The target is inositol monophosphatase from Actinomycetota.

Target sequence: MAELTSVLKSSSSDEEILFALRQGAGIAQAVASTITDWSFSGAVSGQYRADLSVNDAVLGAFSGFGCGVLSEESGATGVVPTSPSELGEGLVIVVDPIDGSTNASRGIPWYATALCAVDQHGPRVAVVAQLCAPHVEYVAIRGKGAWRNGLALTAHSERPMAESVIGVSGPPPALRPWWQFRALGSAALDLCLVAEGALDGYLDCDTHGVWDYLASLLICQEAGVHIADAFGRDLCHFGHSERRTPVAARGKENLQALCDLRTASS

Starting nanobody, numbered sequentially along the chain: EVQLVESGGGLVQPGGSLTLSCAASGFTFSRYFMAWYRQAPGKKRELVAFILTNGNGVYMDSVKGRFTISRDNAKNSVYLQMNSLRAEDTAVYYCAAIFGRGAYLSWGQGTLVTVSS

In silico complex, binder last:
């Protein structure tokens, strides 16, 4: 029988890359829907056995594509250079198998798989797929827009900070210039709420690995949301041990105000 | 219309073997990952194995080393070779196509595998 091959490169179409990411998200959802054991793995602090199960299946789903994979749970597989500019014709898929796994272990319906294909120019195609009902899917393609369940996301006007609802990760600072905040437990999904207009901004009061935010970064950018690291570092990188502090807002003034708040708090 | 028709189930003794087949139509078969799921009475449906478009199989821990998934893109068919069968493998087995968006799956009626002495 002839060997079947399916390879993804930077020359692959956006549609072929998106199709592959959706296949991976579908496998993640299929595995997640069968999980009953949310005990800790014992191998890494805060890691659930379910994280490993979803991770292994998603890696398996991508094993035939010939691309590098950077996963929260397993690190780098295949060719993953130091930075996107070194990719040449290659792709890296950045994976968070379960963003919000503590929520999942507790039955809180706010957790997702996050997948981002990266080429030499940075984030190229993104999928954030909620792993629980109502199973919302967010998609972005660089230069082509972003969608929620197939409906285009559009830019929203910036609200004054004093009228804003801000998503936060980690303990918020004592000085709170916003109207309200939400600490929902999934950075990937919280950033998607900014992209769709349900939140007015996002502030990382802790720190995150690239897999927590990179898919949502592209979704935000394609929906007209500004996103940056509070400390001015590049958000798109392949360092498994590196962390960043993403901040999102609809306008540059609120973005700067949130970044200033974060840096003053450290 | 997407159609998936499973066959090959039956009664088998522990340690025995069966081959399940699934004939697919109504979509471009070669572009999609295919999967086998199973559902025992009173239990949630569970993923057993899936197969990439290039023919590589991926297995859940409960069946690794005993089951082999394969596909024939020319025949639009996917197969599950089940060896060293155990009582806990008793279930209705379903073939599925993995479409992505929201774990979209299409199913047939399934084929019953009973492992009993």
């Amino acid at each position: 029988m002839a060997e079947l091959t399916s390879v993804l490169k930077s020359s692959s179409s956006d549609e072929e890359i998106l199709f592959a990411l959706r296949q991976g998200a579908g496998i993640a959802q299929a595995v997640a829907s069968t999980i009953t054991d949310w005990s800790f793995s014992g191998a890494v602090s805060g890691q659930y056995r379910a994280d490993l199960s979803v991770n292994d299946a998603v890696l398996g789903a991508f094993s035939g594509f010939g691309c590098g994979v950077l996963s929260e749970e397993s690190g780098a597989t295949g060719v993953v250079p130091t930075s996107p500019s070194e990719l040449g014709e290659g792709l890296v898929i950045v994976v968070d198998p379960i963003d919000g796994s503590t929520n999942a272990s507790r039955g809180i319906p706010w957790y997702a798989t996050a997948l981002c294909a990266v080429d030499q120019h940075g984030p190229r195609v993104a999928v954030v797929a909620q792993l629980c009902a109502p199973h919302v899917e967010y998609v972005a393609i660089r230069g082509k827009g972003a969608w929620r369940n197939g409906l285009a996301l559009t830019a929203h006007s910036e609200r004054p900070m004093a009228e804003s609802v801000i998503g936060v990760s980690g303990p918020p600072p004592a000085l709170r210039p916003w109207w309200q905040f939400r600490a929902l437990g999934s950075a990937a999904l919280d950033l998607c709420l900014v992209a769709e207009g349900a939140l007015d901004g996002y502030l990382d009061c802790d720190t995150h690995g690239v897999w927590d935010y990179l898919a949502s970064l592209l979704i935000c950018q394609e929906a007209g949301v500004h996103i940056a690291d509070a400390f001015g570092r590049d958000l798109c990188h392949f360092g498994h041990s590196e962390r960043r502090t993403p901040v999102a807002a609809r306008g540059k003034e609120n973005l700067q105000a949130l970044c200033d708040l974060r840096t003053a708090s450290s | 219309e997407v159609q998936l028709v499973e066959s090959g189930g039956g009664l088998v003794q522990p340690g025995g073997s069966l081959t399940l087949s699934c004939a697919a139509s109504g979509f471009t078969f070669s572009r999609y990952f295919m999967a086998w799921y199973r559902q025992a009475p009173g239990k949630k449906r569970e993923l057993v194995a899936f197969i990439l478009t290039n023919g590589n199989g991926v297995y859940m821990d409960s069946v690794k080393g005993r089951f082999t998934i394969s596909r024939d893109n020319a025949k639009n068919s996917v197969y599950l070779q089940m060896n060293s069968l155990r009582a806990e493998d008793t279930a209705v087995y379903y073939c599925a196509a993995i479409f992505g968006r929201g774990a979209y799956l299409s199913w047939g009626q399934g084929t019953l595998v009973t492992v009993s002495s």

All structures here are computed, so every effect on binding is a prediction rather than a measurement.

## Trial 1

The binder receives arginine in place of Tyr32, isoleucine in place of Phe33 and asparagine in place of Gly102. The predicted verdict is an impaired binder. Losing both aromatic rings at these CDR1 positions may matter, but neither this variant nor the starting design is placed reliably enough to tell.

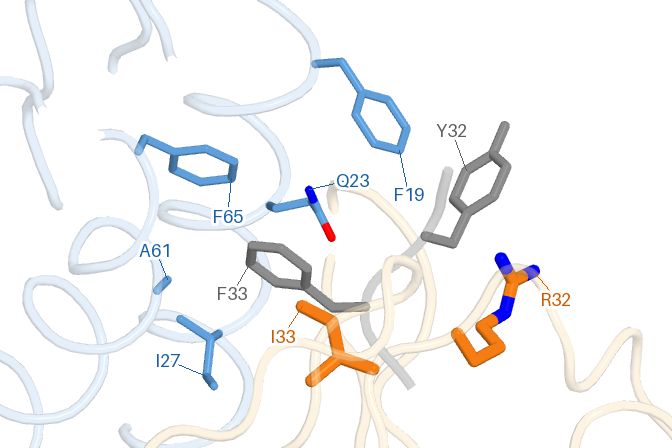
Isoleucine in place of Phe33 and arginine in place of Tyr32, with old side chains gray, new ones orange, and target Phe19, Gln23, Ile27, Ala61 and Phe65 blue. These views use one predicted model apiece and draw its polar contacts as dashes; a bond that most other predictions lack is treated as absent in the text.

## Trial 2

Tryptophan in place of Phe99 likely makes a poorer binder than the running best, still the starting design. The change enlarges an aromatic side chain in CDR3, but there are no dependable contacts to explain the result.

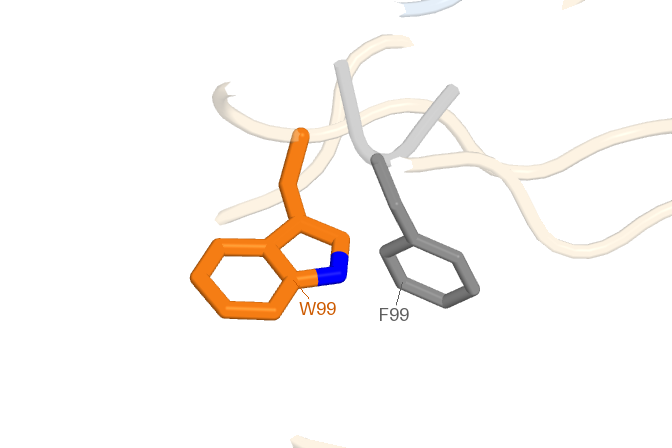
Tryptophan in place of Phe99, with the old binder laid onto the new pose and no target residue near enough to draw.

## Trial 3

Leucine in place of Phe50, valine in place of Thr53 and glutamine in place of Arg101 are together expected to weaken the complex. CDR2 loses a ring and a hydroxyl, and CDR3 a positive charge. The binding geometry remains uncertain, leaving the cause open.

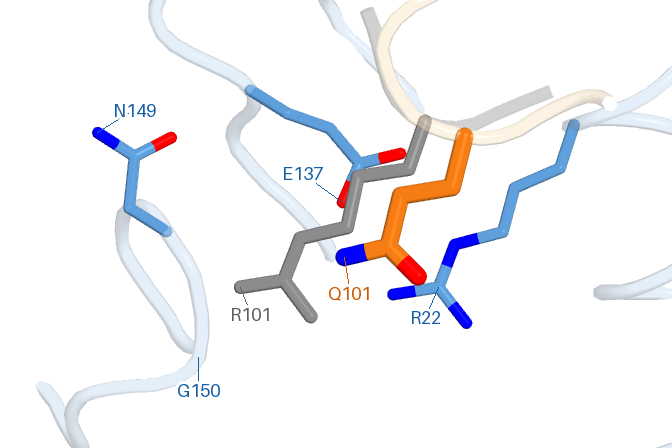
Glutamine in place of Arg101, with target Arg22, Glu137 and Asn149.

## Trial 4

With tyrosine in place of Gly102, the binder is predicted to bind more strongly, and this variant becomes the running best. It now adopts a well-defined pose, although Tyr102 makes no consistent contact with the target. The benefit may be indirect, perhaps because replacing a flexible glycine restricts the shape of CDR3.

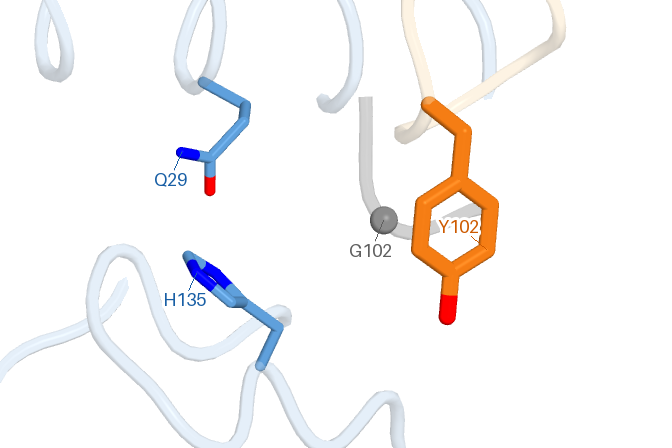
Tyrosine in place of Gly102, with target Gln29 and His135.

## Trial 5

Judged against the running best, tyrosine in place of Arg101 confers diminished predicted binding. The arginine lies against target Glu137. The tyrosine instead meets target Ala25, Gln29, Ala129 and His135, and hydrogen-bonds to His135 and the Gln130 backbone, while binder Tyr102 also settles against His135. These gains apparently do not make up for removing a positive charge beside the glutamate, and Arg101 stays.

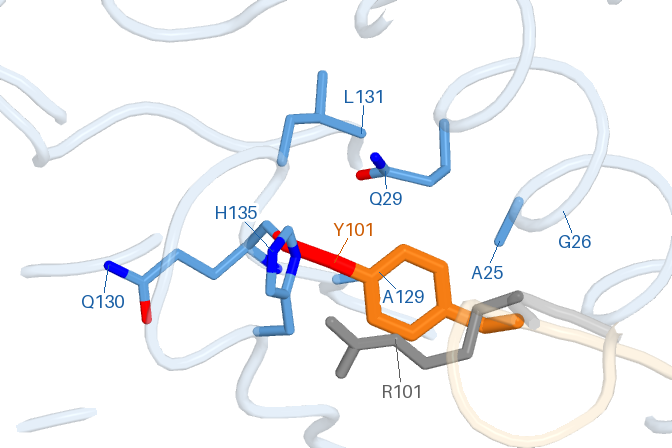
Tyrosine in place of Arg101, with target Ala25, Gln29, Ala129, Gln130 and His135.

## Trial 6

For methionine in place of Tyr32, the predicted verdict is a severely impaired binder. The CDR1 tyrosine rests against target Phe19, and without it the binder has no reliable placement. A flexible thioether seems a poor substitute for this contact between rings.

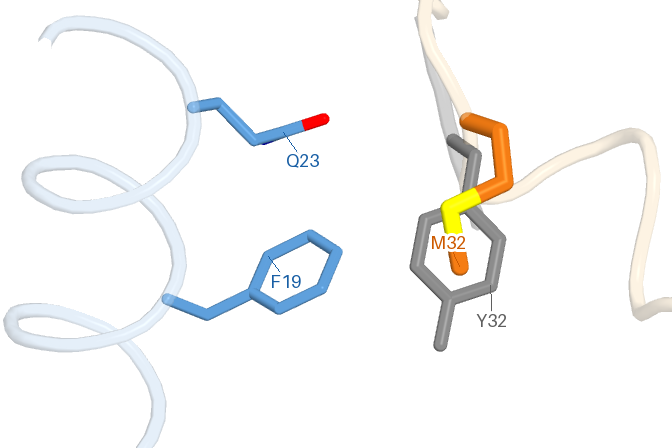
Methionine in place of Tyr32, with target Phe19 and Gln23.

## Trial 7

Methionine in place of Phe50 likely gives a far poorer binder than the running best. This CDR2 ring covers a nonpolar helical patch formed by target Ile27, Ala57 and Ala61. Methionine is also hydrophobic, yet the pose becomes uncertain, suggesting that the patch needs a broad, rigid partner.

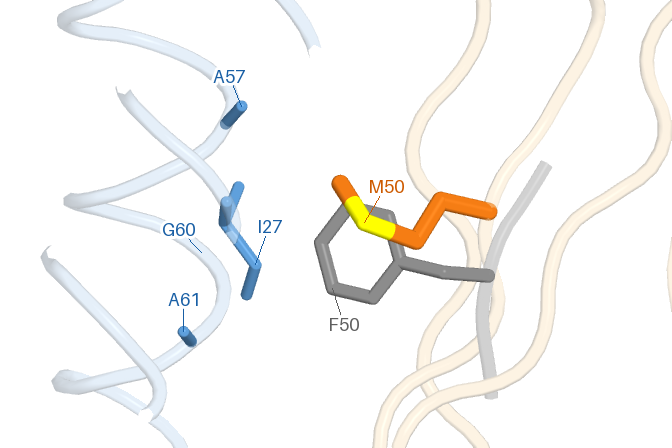
Methionine in place of Phe50, with target Ile27, Ala57 and Ala61.

## Trial 8

Aspartate in place of Ile98, serine in place of Phe99 and isoleucine in place of Arg101 are expected to weaken the complex greatly. In the running best, Ile98 sits against target Gly26 and Ile27, and its backbone hydrogen-bonds to Gln23. Binder Phe99 only grazes that glutamine, while Arg101 contacts target Glu137. The variant has no settled pose. Putting a charge on the nonpolar surface beneath Ile98 is a plausible cause, though the changes are not tested separately.

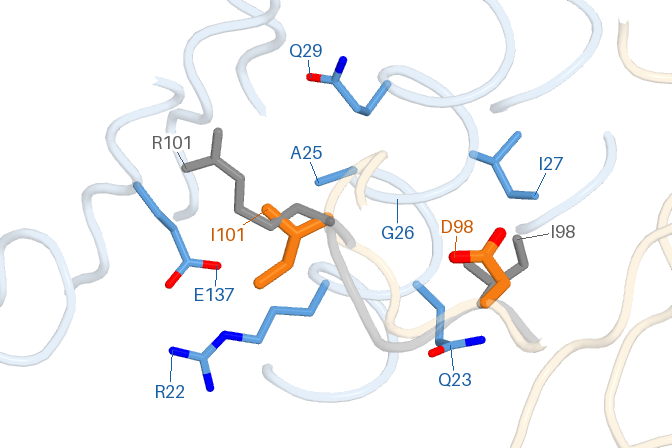
Isoleucine in place of Arg101 and aspartate in place of Ile98, laid onto the earlier pose, with target Gln23, Gly26, Ile27 and Glu137.

## Trial 9

With glutamine in place of Leu52, the modelled binder holds the target more strongly, and the change is carried forward. The CDR2 leucine touches target Ala61, whereas glutamine hydrogen-bonds to the backbone of target Gly60 and Ser63. An amide probably suits this spot because a helix ends here, leaving backbone groups available.

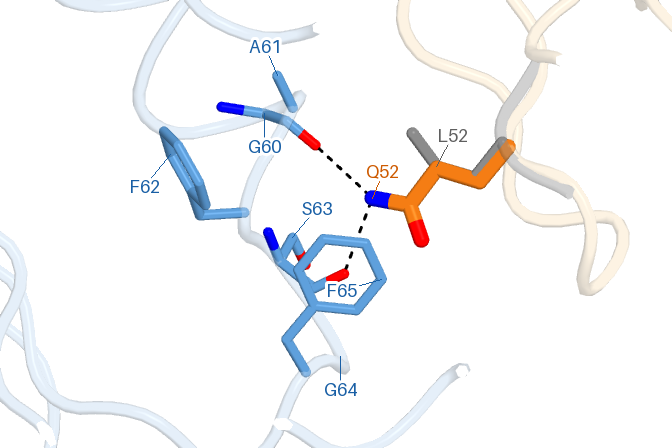
Glutamine in place of Leu52, with target Gly60, Ala61 and Ser63.

## Trial 10

Against the updated running best, tyrosine in place of Arg101 confers diminished predicted binding. Here the arginine forms a salt bridge with target Glu137, a hydrogen bond to Asn149 and a backbone-to-backbone bond with Arg22. Tyrosine trades these for packing against target Ala25, Gln29, Ala129, His135 and Glu137, plus hydrogen bonds to the Gln130 and His135 backbones. Binder Gln52 also gains a bond to the target's Ala61 backbone. The lost polar network appears to be worth more in this loop, and Arg101 is retained.

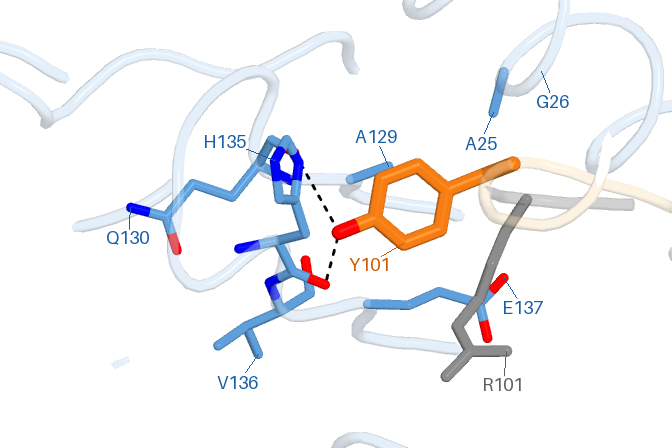
Tyrosine in place of Arg101, with target Ala25, Ala129, Gln130, His135 and Glu137.

## Trial 11

For leucine in place of Phe33, the computed verdict is a greatly impaired binder. This CDR1 residue packs among target Gln23, Ile27, Ala61 and Phe65, and its backbone hydrogen-bonds to Gln23. With leucine the pose is no longer well defined, possibly because the smaller side chain cannot span that surface.

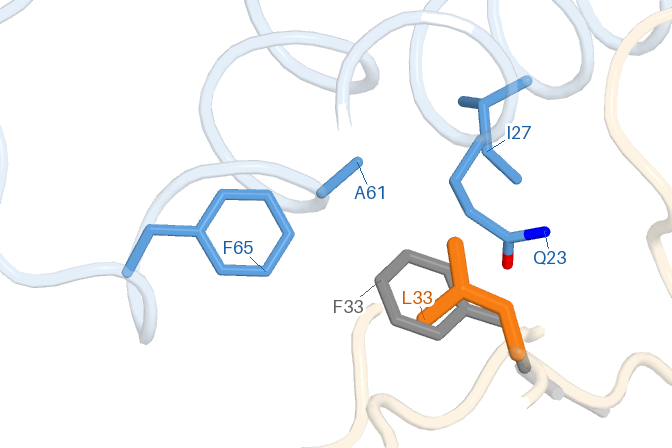
Leucine in place of Phe33, with target Gln23, Ile27, Ala61 and Phe65.

## Trial 12

Tryptophan in place of Arg31 likely yields a much poorer binder than the running best. The CDR1 arginine only brushes target Met1, Glu3, Leu4, Phe19 and Gln23, yet the variant cannot be placed with confidence. Such light contacts do not explain so large a loss, although the bulky indole may be hard to accommodate.

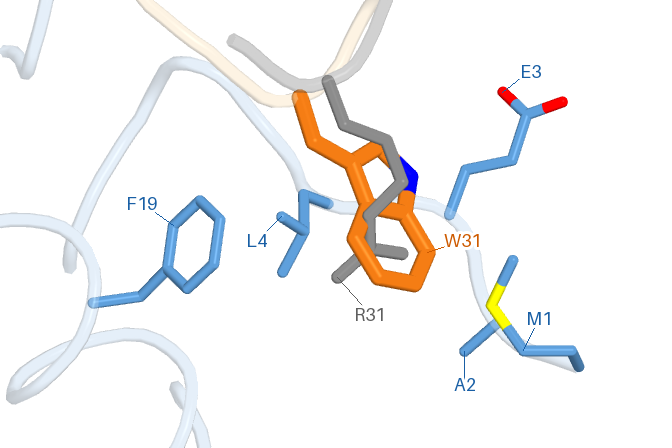
Tryptophan in place of Arg31, with target Met1, Glu3, Leu4 and Phe19.

## Trial 13

Aspartate in place of Arg31, tryptophan in place of Tyr32 and arginine in place of Gly100 are expected to weaken the complex sharply. They reverse a charge near target Glu3, enlarge the ring against target Phe19, and add a long side chain where glycine skims target Arg22, Gln23 and Gly26. No dependable pose remains, and either repulsion or crowding could contribute.

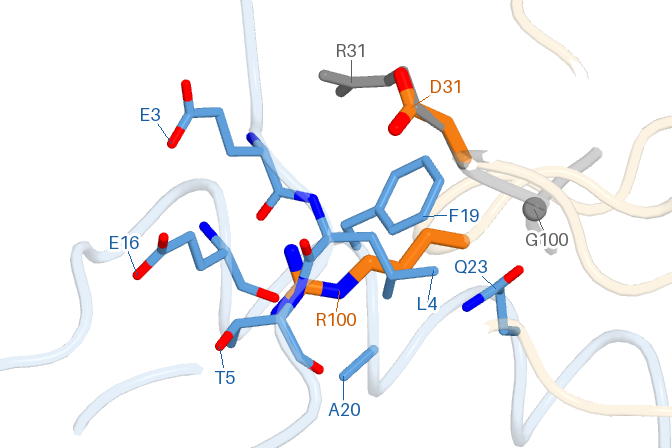
Arginine in place of Gly100 and aspartate in place of Arg31, laid onto the earlier pose, with target Glu3, Phe19 and Gln23.

## Trial 14

With tyrosine in place of Arg101, glycine in place of Tyr102 and lysine in place of Leu105, the binder is predicted to bind more strongly. All three changes enter the running best.

Tyr101 gives up the salt bridge and the bond to target Asn149 but keeps the backbone bond with target Arg22. It lies against target Ala25, Gln29, Ala129, Gln130, His135, Val136 and Glu137, hydrogen-bonding to the backbones of Gln130, His135 and Val136. Where Tyr102 only grazes target His135, the Gly102 backbone bonds to target Gln29. Binder Arg31 now rests on target Phe19, and position 105 has no lasting contact before or after. Since Tyr101 alone fares worse, a smaller neighbor may help it fit, though a contribution from Lys105 cannot be excluded.

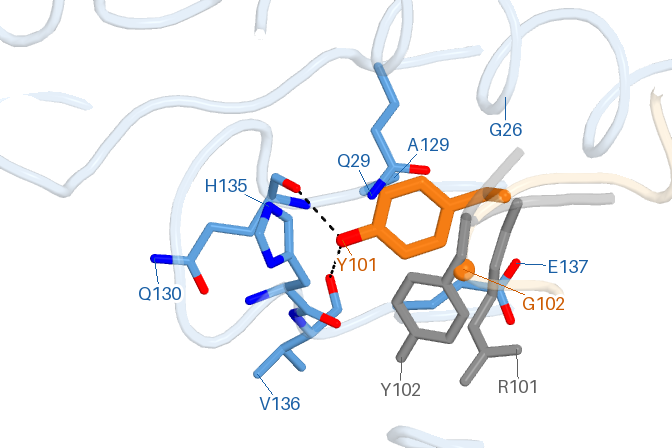
Tyrosine in place of Arg101 and glycine in place of Tyr102, with target Gln29, Gln130, His135, Val136 and Glu137.

## Trial 15

Judged against the running best, leucine in place of Gln52, leucine in place of Phe99 and glutamate in place of Tyr104 confer greatly diminished predicted binding. Position 52 exchanges its hydrogen bond to the target's Gly60 backbone for packing against Gly60 and Ala61, and binder Thr53 gains contact with target Leu4. Leu99 lightly touches target Gln23, while Phe99 and both residues at 104 lack persistent contacts. Losing the glutamine probably hurts, in line with trial 9, but may not account for the whole drop.

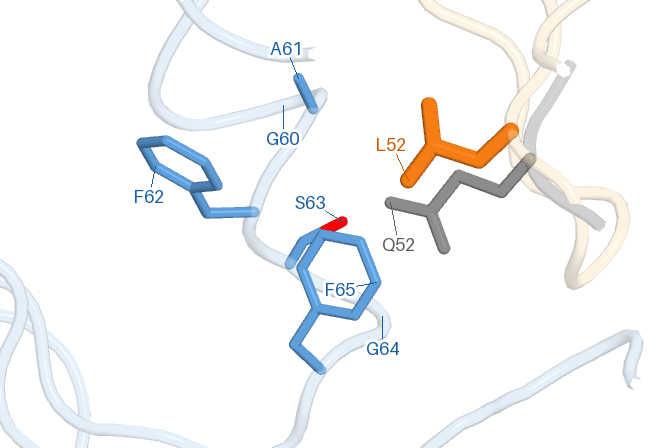
Leucine in place of Gln52, with target Gly60, Ala61 and Ser63.

## Trial 16

The binder receives serine in place of Thr53, phenylalanine in place of Tyr101 and glutamine in place of Gly102. The predicted verdict is an improved binder, and the changes are kept.

Phe101 loses the tyrosine's hydrogen bonds but still packs against target Ala25, Gln29, Ala129, His135 and Glu137. Gln102 gives up the glycine's bond to target Gln29, lies against Glu137, and hydrogen-bonds to Asn149 and the His135 backbone. Ser53 drops a marginal contact with target Thr5. The glutamine may take over the polar role while the ring supplies packing, but no change is isolated.

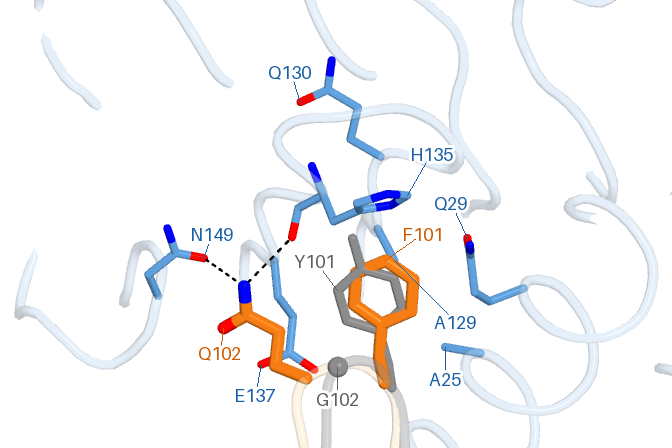
Phenylalanine in place of Tyr101 and glutamine in place of Gly102, with target Ala25, Gln29, Ala129, His135, Glu137 and Asn149.

## What the target favors

The best design overall comes from trial 16 and is predicted to bind far better than the start, with a confidently modelled interface. It differs from the start by Gln52, Ser53, Phe101, Gln102 and Lys105.

Final sequence: EVQLVESGGGLVQPGGSLTLSCAASGFTFSRYFMAWYRQAPGKKRELVAFIQSNGNGVYMDSVKGRFTISRDNAKNSVYLQMNSLRAEDTAVYYCAAIFGFQAYKSWGQGTLVTVSS

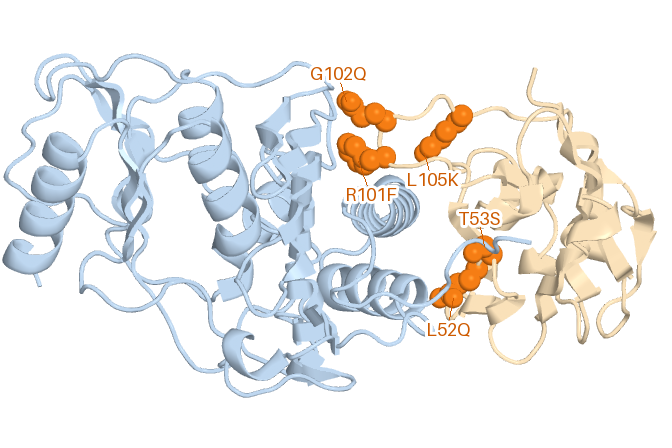
The final complex, with the target pale blue, the binder pale orange and side chains that differ from the start as orange spheres.

The predictions favor a largely aromatic binder face against the target's helices: Tyr32 on target Phe19, Phe33 on Gln23, Ala61 and Phe65, and Phe50 on Ile27, Gly60 and Ala61. Binder Arg31 and the nonpolar Ile98 extend this face, while framework Tyr37 and Leu47 meet target Ala30. Glutamine is preferred over leucine at binder position 52, where it reaches the backbone at a helix end. In CDR3, the best arrangement pairs a ring at 101, between target Ala25 and His135, with a hydrogen-bonding glutamine at 102.

The predictions disfavor methionine at binder positions 32 and 50, leucine at 33, tryptophan at 31 or 99, and tyrosine at 101 while 102 is also tyrosine. Charged residues at 98 and 100 also look unfavorable, although that evidence comes only from combined changes.